Side-chain replacements in a nanobody designed against a Vibrio putative quinol monooxygenase

The target, a putative quinol monooxygenase from Vibrio: MSKVILQGHILVPDNDLEAVTQALVVHKELTLEEPGCIVFRVSQSSLQPNRFEVYEEFTSREAFEAHQQRVKTSE

The starting nanobody, numbered sequentially like the target: QVQLVESGGGLVQPRGSLRLSCAASGFTSKITTMSWYRQAPGKEREMVSTINFIRDKPNYSDSVKGRFTISRDNAKNTVYLHMNSLKPEDTAVYYCNAQYLLYDPWGQGTQVTVSS

This is the structural model for those sequences.
């Protein structure tokens, strides 16, 4: 069983920025409620406000896949 | 809006113990995670321990599991790293990190040196 680590970024069009920002706060909180979530960091870049940095750790592949399924069914 | 101040670093002999503190100030009610990271010279910063405030759940890297314990004092908005059975490999600058809303502030770091 290996820990799953993901790192990347999200680029958000200007027209969507307010809505995505609000949704990301909620998304972070819901992800932290998942038992298999070790780390879930989402932060807005100060240099590029449309850019959000993401770093995630999950206990296993199964935990990560459960997370992905939850995200799909919730929007 | 959240400031983090680390303390408790120092010089310690192998198999010794230290307690690091990270005091949070500002809008601390929105913090969802606090973590300890460390960076040794010439190495990348690595996660040591994290505590999920939503589930009140700690996690540890494999290199420190069983030797280090993270704990939280809600009344003081402070997180501690209790380090036992210290090894020279634990020598590093230890940084506190918090996640609040979409911000991830860091402290200035505190040096831990384990002499051989």

All structures and outcomes here were computed, and none was confirmed by experiment.

The first round changed the binder's asparagine 52 to leucine and arginine 55 to aspartate, both in CDR2. Asn52 had hydrogen-bonded to the backbone of target Leu32, while Arg55 lay against target Leu32, Glu33 and Pro35 and bonded to the proline's backbone. The predicted outcome was a large loss of affinity. No reliable complex emerged, perhaps because both hydrogen bonds were forfeited and an acid was placed near target Glu33.

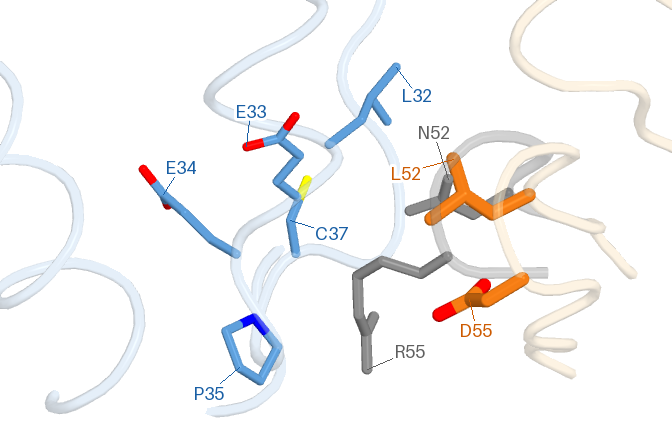
Asparagine 52 to leucine and arginine 55 to aspartate, overlaid on the earlier pose near target Leu32 to Pro35, with old side chains gray, new ones orange and target residues blue. The close-ups each come from a single predicted structure, whose polar contacts are dashed; the text goes by what most predictions agree on, which may be fewer bonds.

Round two changed threonine 32 to aspartate in CDR1 and isoleucine 54 to valine in CDR2. Both had rested on target Leu32, the isoleucine also reaching Glu33. This binder was predicted to engage less tightly than the incumbent, the best design so far. Val54 kept the same partners, and Asp32 formed a salt bridge with target Lys28 but sat close to Glu29. Repulsion from that neighbor may have offset the new bridge.

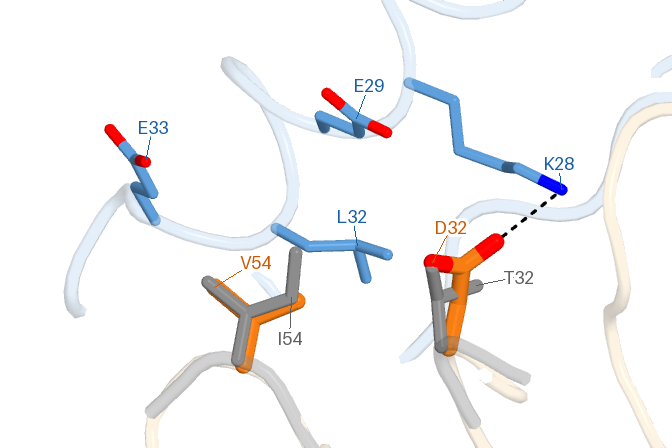
Threonine 32 to aspartate and isoleucine 54 to valine, with target Lys28, Glu29, Leu32 and Glu33.

Next came arginine 55 to glycine and proline 58 to lysine. The arginine had spanned the end of a target helix and the following loop, whereas the proline made no lasting contact. The pair was classed as affinity-reducing in the prediction. Neither new residue held the target, and binder Thr32 and Asn52 lost Leu32 as Thr33 and Lys57 moved onto it. Removing the arginine's reach or the proline's rigidity may have let CDR2 slip.

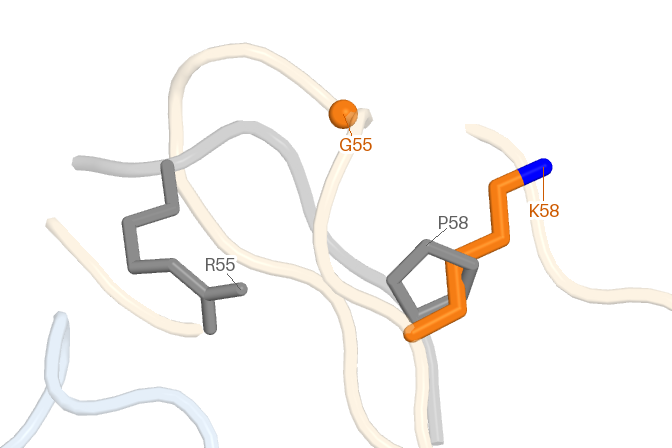
Arginine 55 to glycine and proline 58 to lysine, with the old binder overlaid on the new pose.

Round four combined asparagine 52 to lysine with aspartate 104 to histidine in CDR3. Asn52 had bonded to target Leu32, and Asp104 had paired with target Arg41 and touched Ser43. The calculation gave a large drop in affinity. It could not place the binder with confidence, plausibly because lysine is too long for the asparagine's bond and histidine cannot supply the negative charge.

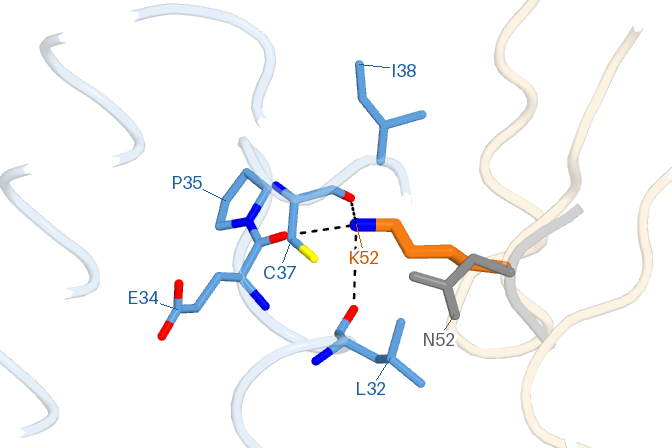
Asparagine 52 to lysine, with target Leu32, Pro35 and Ile38.

Round five made threonine 33 to tyrosine and leucine 102 to glycine. Thr33 had only grazed target Leu32, but Leu102 filled a largely hydrophobic pocket of target Thr21, Leu24, Val25, Val42 and Phe52, and paired its backbone with Gln44. The variant was expected to bind far less tightly than the incumbent. No dependable pose was found. Glycine would leave the pocket empty, though the bulky tyrosine could also have interfered.

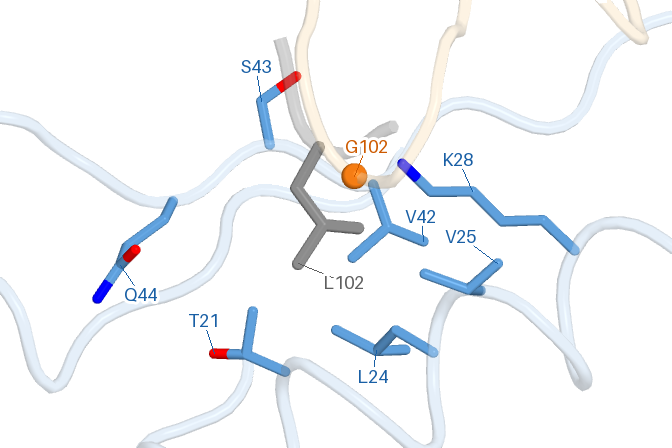
Leucine 102 to glycine, with target Thr21, Leu24, Val25 and Val42.

The sixth round tried arginine 55 to tyrosine, at the contact with target Glu33 and Pro35, and leucine 102 to phenylalanine, in the pocket. The prediction rated this strongly affinity-reducing. Again the docking was uncertain, so I can only suggest that the lost positive charge or the wider ring in the pocket was poorly tolerated.

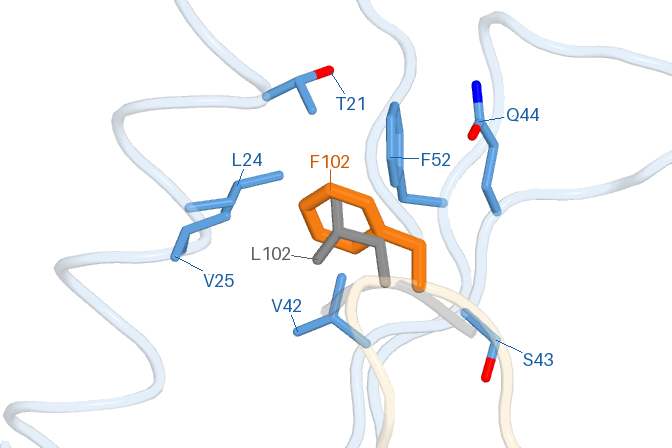
Leucine 102 to phenylalanine, with target Leu24, Val25, Val42 and Phe52.

Round seven changed leucine 102 to valine and aspartate 104 to arginine, altering the pocket residue and the partner of target Arg41. The predicted result was a steep loss of affinity. There was no trustworthy pose to inspect. Setting arginine against arginine seemed the likelier problem, although the two replacements were not separated.

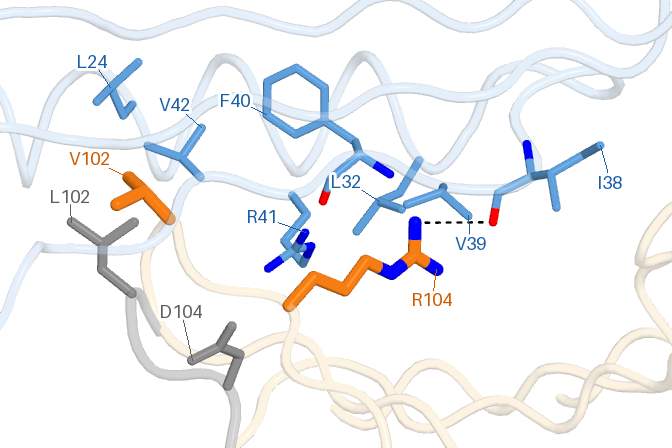
Leucine 102 to valine and aspartate 104 to arginine, with target Phe40, Arg41 and Val42.

Round eight paired threonine 32 to aspartate with glutamine 99 to asparagine in CDR3. Thr32 had touched target Leu32, and Gln99 had lain on target Arg41 while hydrogen-bonding to Lys28 and the Val42 backbone. The modelled binder held less tightly than the incumbent. Asn99 preserved those contacts, while Asp32 left Leu32 and again bridged to Lys28 beside Glu29. The recurring clash of like charges made the aspartate a reasonable suspect.

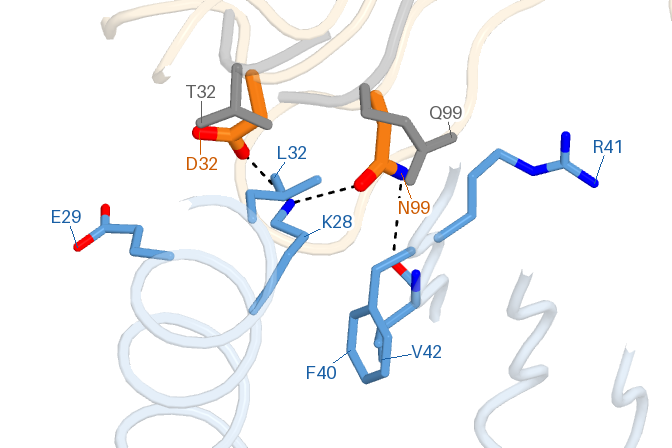
Threonine 32 to aspartate and glutamine 99 to asparagine, with target Lys28, Glu29, Arg41 and Val42.

Round nine introduced threonine 50 to valine and leucine 102 to valine. Thr50, in CDR2, had just brushed target Ile38 and Val39, and Leu102 occupied the pocket. The pair was predicted to be affinity-enhancing, and both replacements entered the incumbent. Val50 remained a marginal contact. Val102 gave up target Leu24 and Val25, kept the rest of the pocket and the backbone pairing, and packed against Gln44. Valine favors an extended backbone, which may suit pairing with a target strand, and losing the hydroxyl at 50 may suit its greasy neighbors. The result also pointed toward Arg104 as the difficulty in round seven.

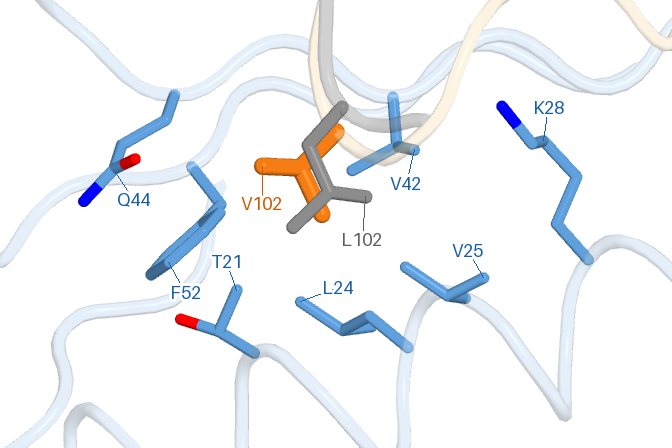
Leucine 102 to valine, with target Thr21, Val42, Gln44 and Phe52.

On this new background, round ten changed threonine 32 to tyrosine and isoleucine 54 to phenylalanine, two residues resting on target Leu32. A loss of affinity was predicted. Both rings reached target Glu29, Tyr32 with a hydrogen bond, and binder Lys30 gained a salt bridge to it, but binder Arg55 came off Leu32. The added contacts did not explain the loss, though the rings may have crowded the helix.

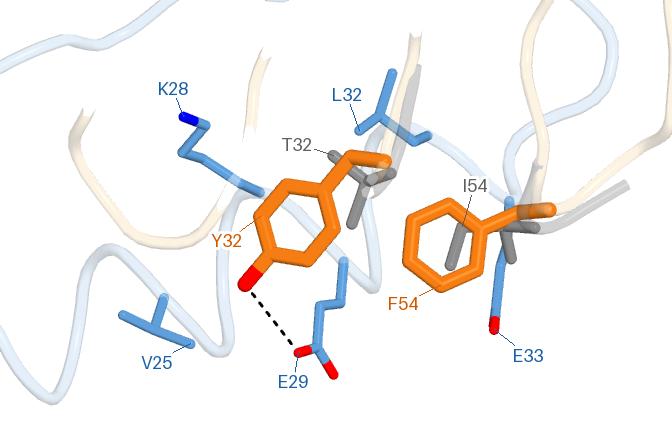
Threonine 32 to tyrosine and isoleucine 54 to phenylalanine, with target Lys28, Glu29, Leu32 and Glu33.

Round eleven made valine 102 to phenylalanine and tyrosine 103 to leucine. The valine had sat in the pocket, and the tyrosine had skimmed target Val42, Ser43 and Gln44. This binder was computed to engage far less tightly than the incumbent. Phe102 reached target Leu24 and Val25, but Leu103 found no stable partner, binder Leu101 lost Val25, and binder Asp104 lost Ser43. An oversized pocket residue may have displaced its neighbors, or position 103 may have needed its ring.

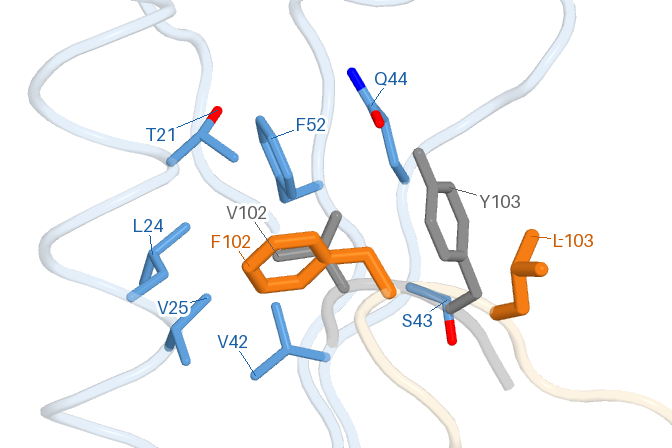
Valine 102 to phenylalanine and tyrosine 103 to leucine, with target Leu24, Val25 and Val42 to Gln44.

Round twelve tested valine 102 to leucine, in the pocket, with aspartate 104 to glutamate. In this incumbent, Asp104 had hydrogen-bonded to target Ser43. The prediction classed the pair as affinity-reducing. Glu104 kept that bond and bridged to target Arg41, and Leu102 regained Leu24 and Val25, yet binder Leu101 lost Val25. Leucine at 102 may have competed with its neighbor for that surface.

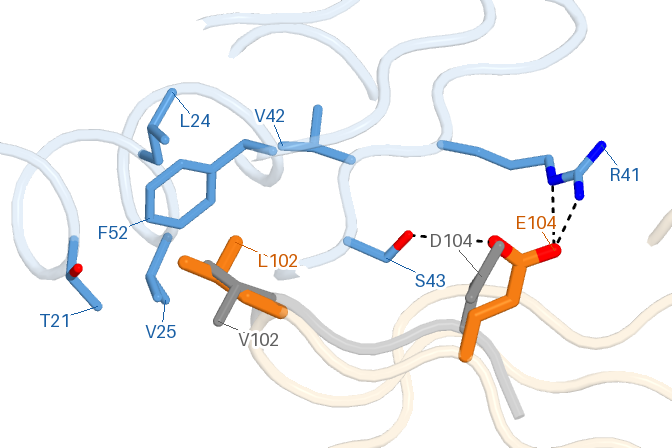
Valine 102 to leucine and aspartate 104 to glutamate, with target Leu24, Val25, Arg41 and Ser43.

Round thirteen combined leucine 101 to glycine with valine 102 to leucine. Leu101 had covered target Val25 and bonded through its backbone to Lys28, next to the pocket held by Val102. The computed outcome was a loss of affinity. Gly101 retained only the backbone bond, Leu102 reached Leu24 and Val25 again, and binder Gln99 lost its bond to target Val42. A more flexible loop with less hydrophobic cover was a plausible cause.

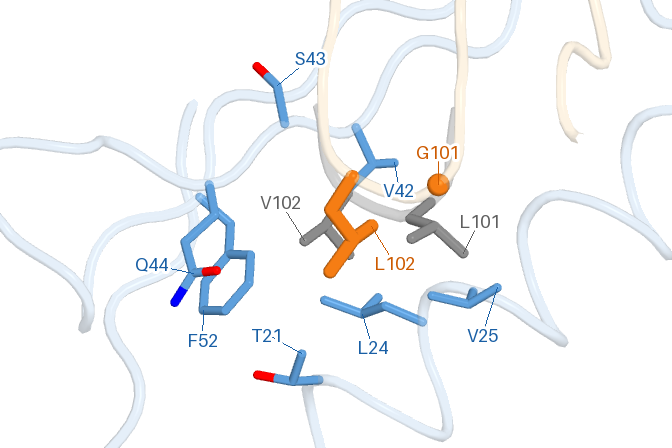
Leucine 101 to glycine and valine 102 to leucine, with target Thr21, Leu24, Val25 and Val42.

Round fourteen changed threonine 32 to tyrosine and asparagine 59 to leucine, which had touched target Leu32 and Ile38 respectively. The variant was predicted to bind much less tightly than the incumbent. Leu59 stayed on Ile38 and Tyr32 spread across target Lys28, Glu29 and Leu32, while binder Asn52 and Arg55 lost their packing on Leu32. As in round ten, the tyrosine may have pushed CDR2 away.

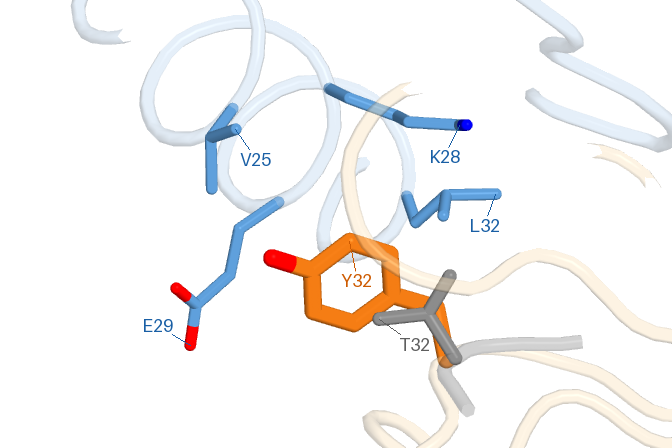
Threonine 32 to tyrosine, with target Lys28, Glu29 and Leu32.

Round fifteen made isoleucine 54 to histidine and arginine 55 to phenylalanine. Together the old residues had covered target Leu32, Glu33 and Pro35. The calculation marked the pair as strongly affinity-reducing. His54 made no persistent contact and Phe55 kept only Glu33, suggesting that these rings could not follow the end of the helix as the aliphatic chains had.

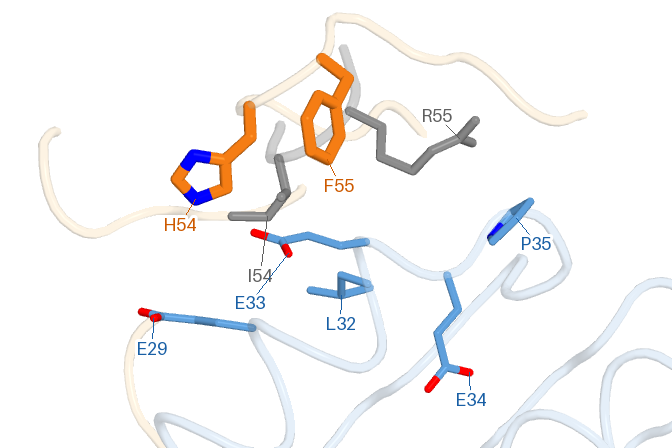
Isoleucine 54 to histidine and arginine 55 to phenylalanine, with target Leu32, Glu33 and Pro35.

Round sixteen changed leucine 101 to phenylalanine and tyrosine 103 to phenylalanine. Leu101 had lain on target Val25, and Tyr103 had only glanced along target Val42 to Gln44. The predicted outcome was a gain of affinity, and both were carried forward. Phe101 covered target Thr21 as well as Val25, while Phe103 packed on Gln44 and paired its backbone with Val42. Binder Lys30 also bridged to target Glu29, and binder Thr32 bonded to Lys28. The two rings probably seated CDR3 better between helix and strand, though their shares could not be separated.

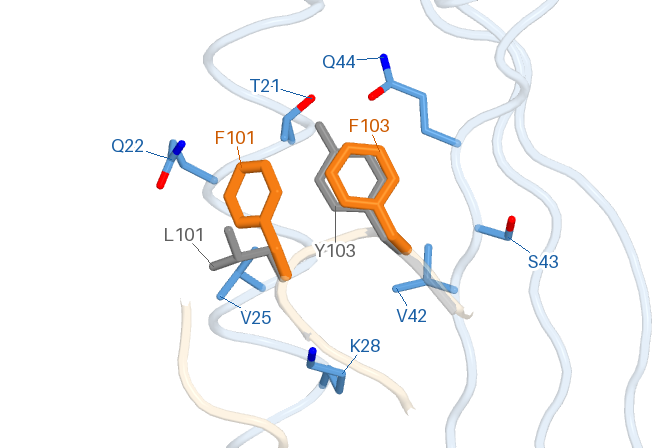
Leucine 101 to phenylalanine and tyrosine 103 to phenylalanine, with target Thr21, Val25, Val42 and Gln44.

Round seventeen made lysine 30 to arginine and glutamine 99 to glutamate. Lys30 had paired with target Glu29, and Gln99 had touched target Lys28 and Arg41 and bonded to the Val42 backbone. This binder was expected to engage far less tightly than the incumbent. Glu99 bridged to both Lys28 and Arg41 but lost the backbone bond, and Arg30 held nothing consistently. Binder Thr32 also lost target Lys28, and Phe101 lost Thr21. The new salt bridges apparently did not repay the disrupted network.

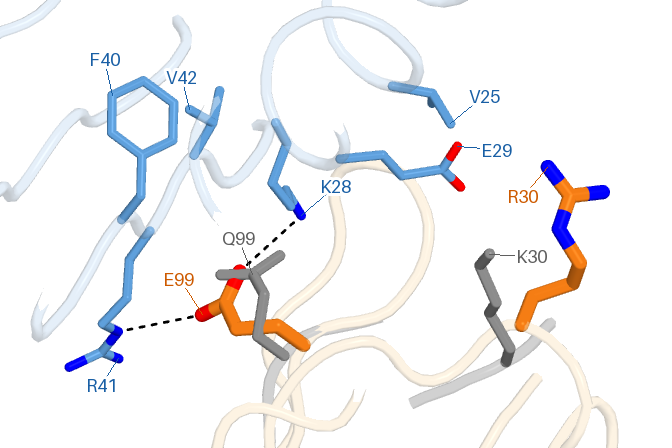
Lysine 30 to arginine and glutamine 99 to glutamate, with target Lys28, Glu29, Arg41 and Val42.

Round eighteen changed isoleucine 54 to leucine and tyrosine 100 to leucine. Ile54 had packed on target Leu32 and Glu33, while Tyr100 scarcely met target Lys28. The pair was predicted to be strongly affinity-reducing. Leu54 traded Glu33 for Glu29, Leu100 stayed peripheral, and binder Thr32 lost Lys28. These modest shifts did not readily account for so large an effect, though Tyr100 may have supported the loop's shape.

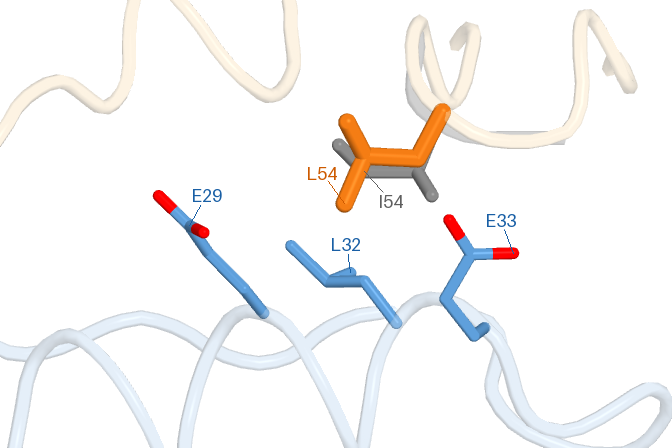
Isoleucine 54 to leucine, with target Glu29, Leu32 and Glu33.

The best design was therefore that of round sixteen, carrying Val50, Phe101, Val102 and Phe103. It was predicted to bind far better than the start, with moderate confidence in the interface.

Its sequence was: QVQLVESGGGLVQPRGSLRLSCAASGFTSKITTMSWYRQAPGKEREMVSVINFIRDKPNYSDSVKGRFTISRDNAKNTVYLHMNSLKPEDTAVYYCNAQYFVFDPWGQGTQVTVSS

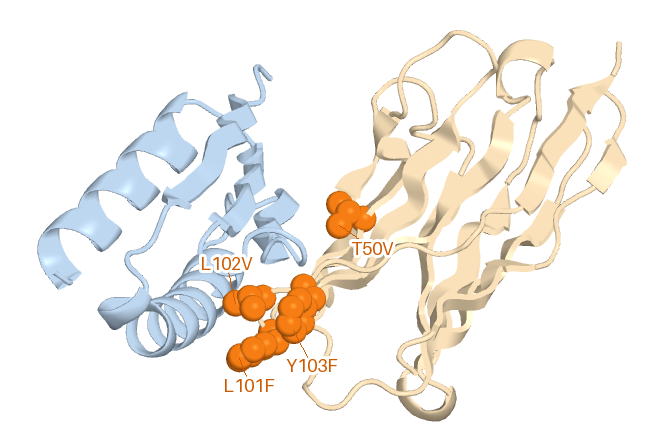
The final complex, with the target pale blue, the binder pale orange and the side chains that differ from the start as orange spheres.

The predictions favored a binder whose CDR3 paired its backbone with target Val42 and Gln44, with a compact valine at 102 in the pocket and phenylalanines at 101 and 103 on either side. They favored a neutral amide at 99 between target Lys28 and Arg41, aspartate at 104 facing Arg41 and Ser43, and lysine at 30 facing Glu29. Around target Leu32 they favored a small neutral threonine at 32, with Asn52, Ile54 and Arg55 retained, and beside target Val39 a valine at 50. Since replacements came in pairs, the cautions apply to combinations: the predictions disfavored those with glycine at 101 or 102, phenylalanine at 102, aspartate or tyrosine at 32, rings at 54 or 55, or no acid at 104. Extra contacts and salt bridges often came with weaker predicted binding when neighboring residues lost their hold.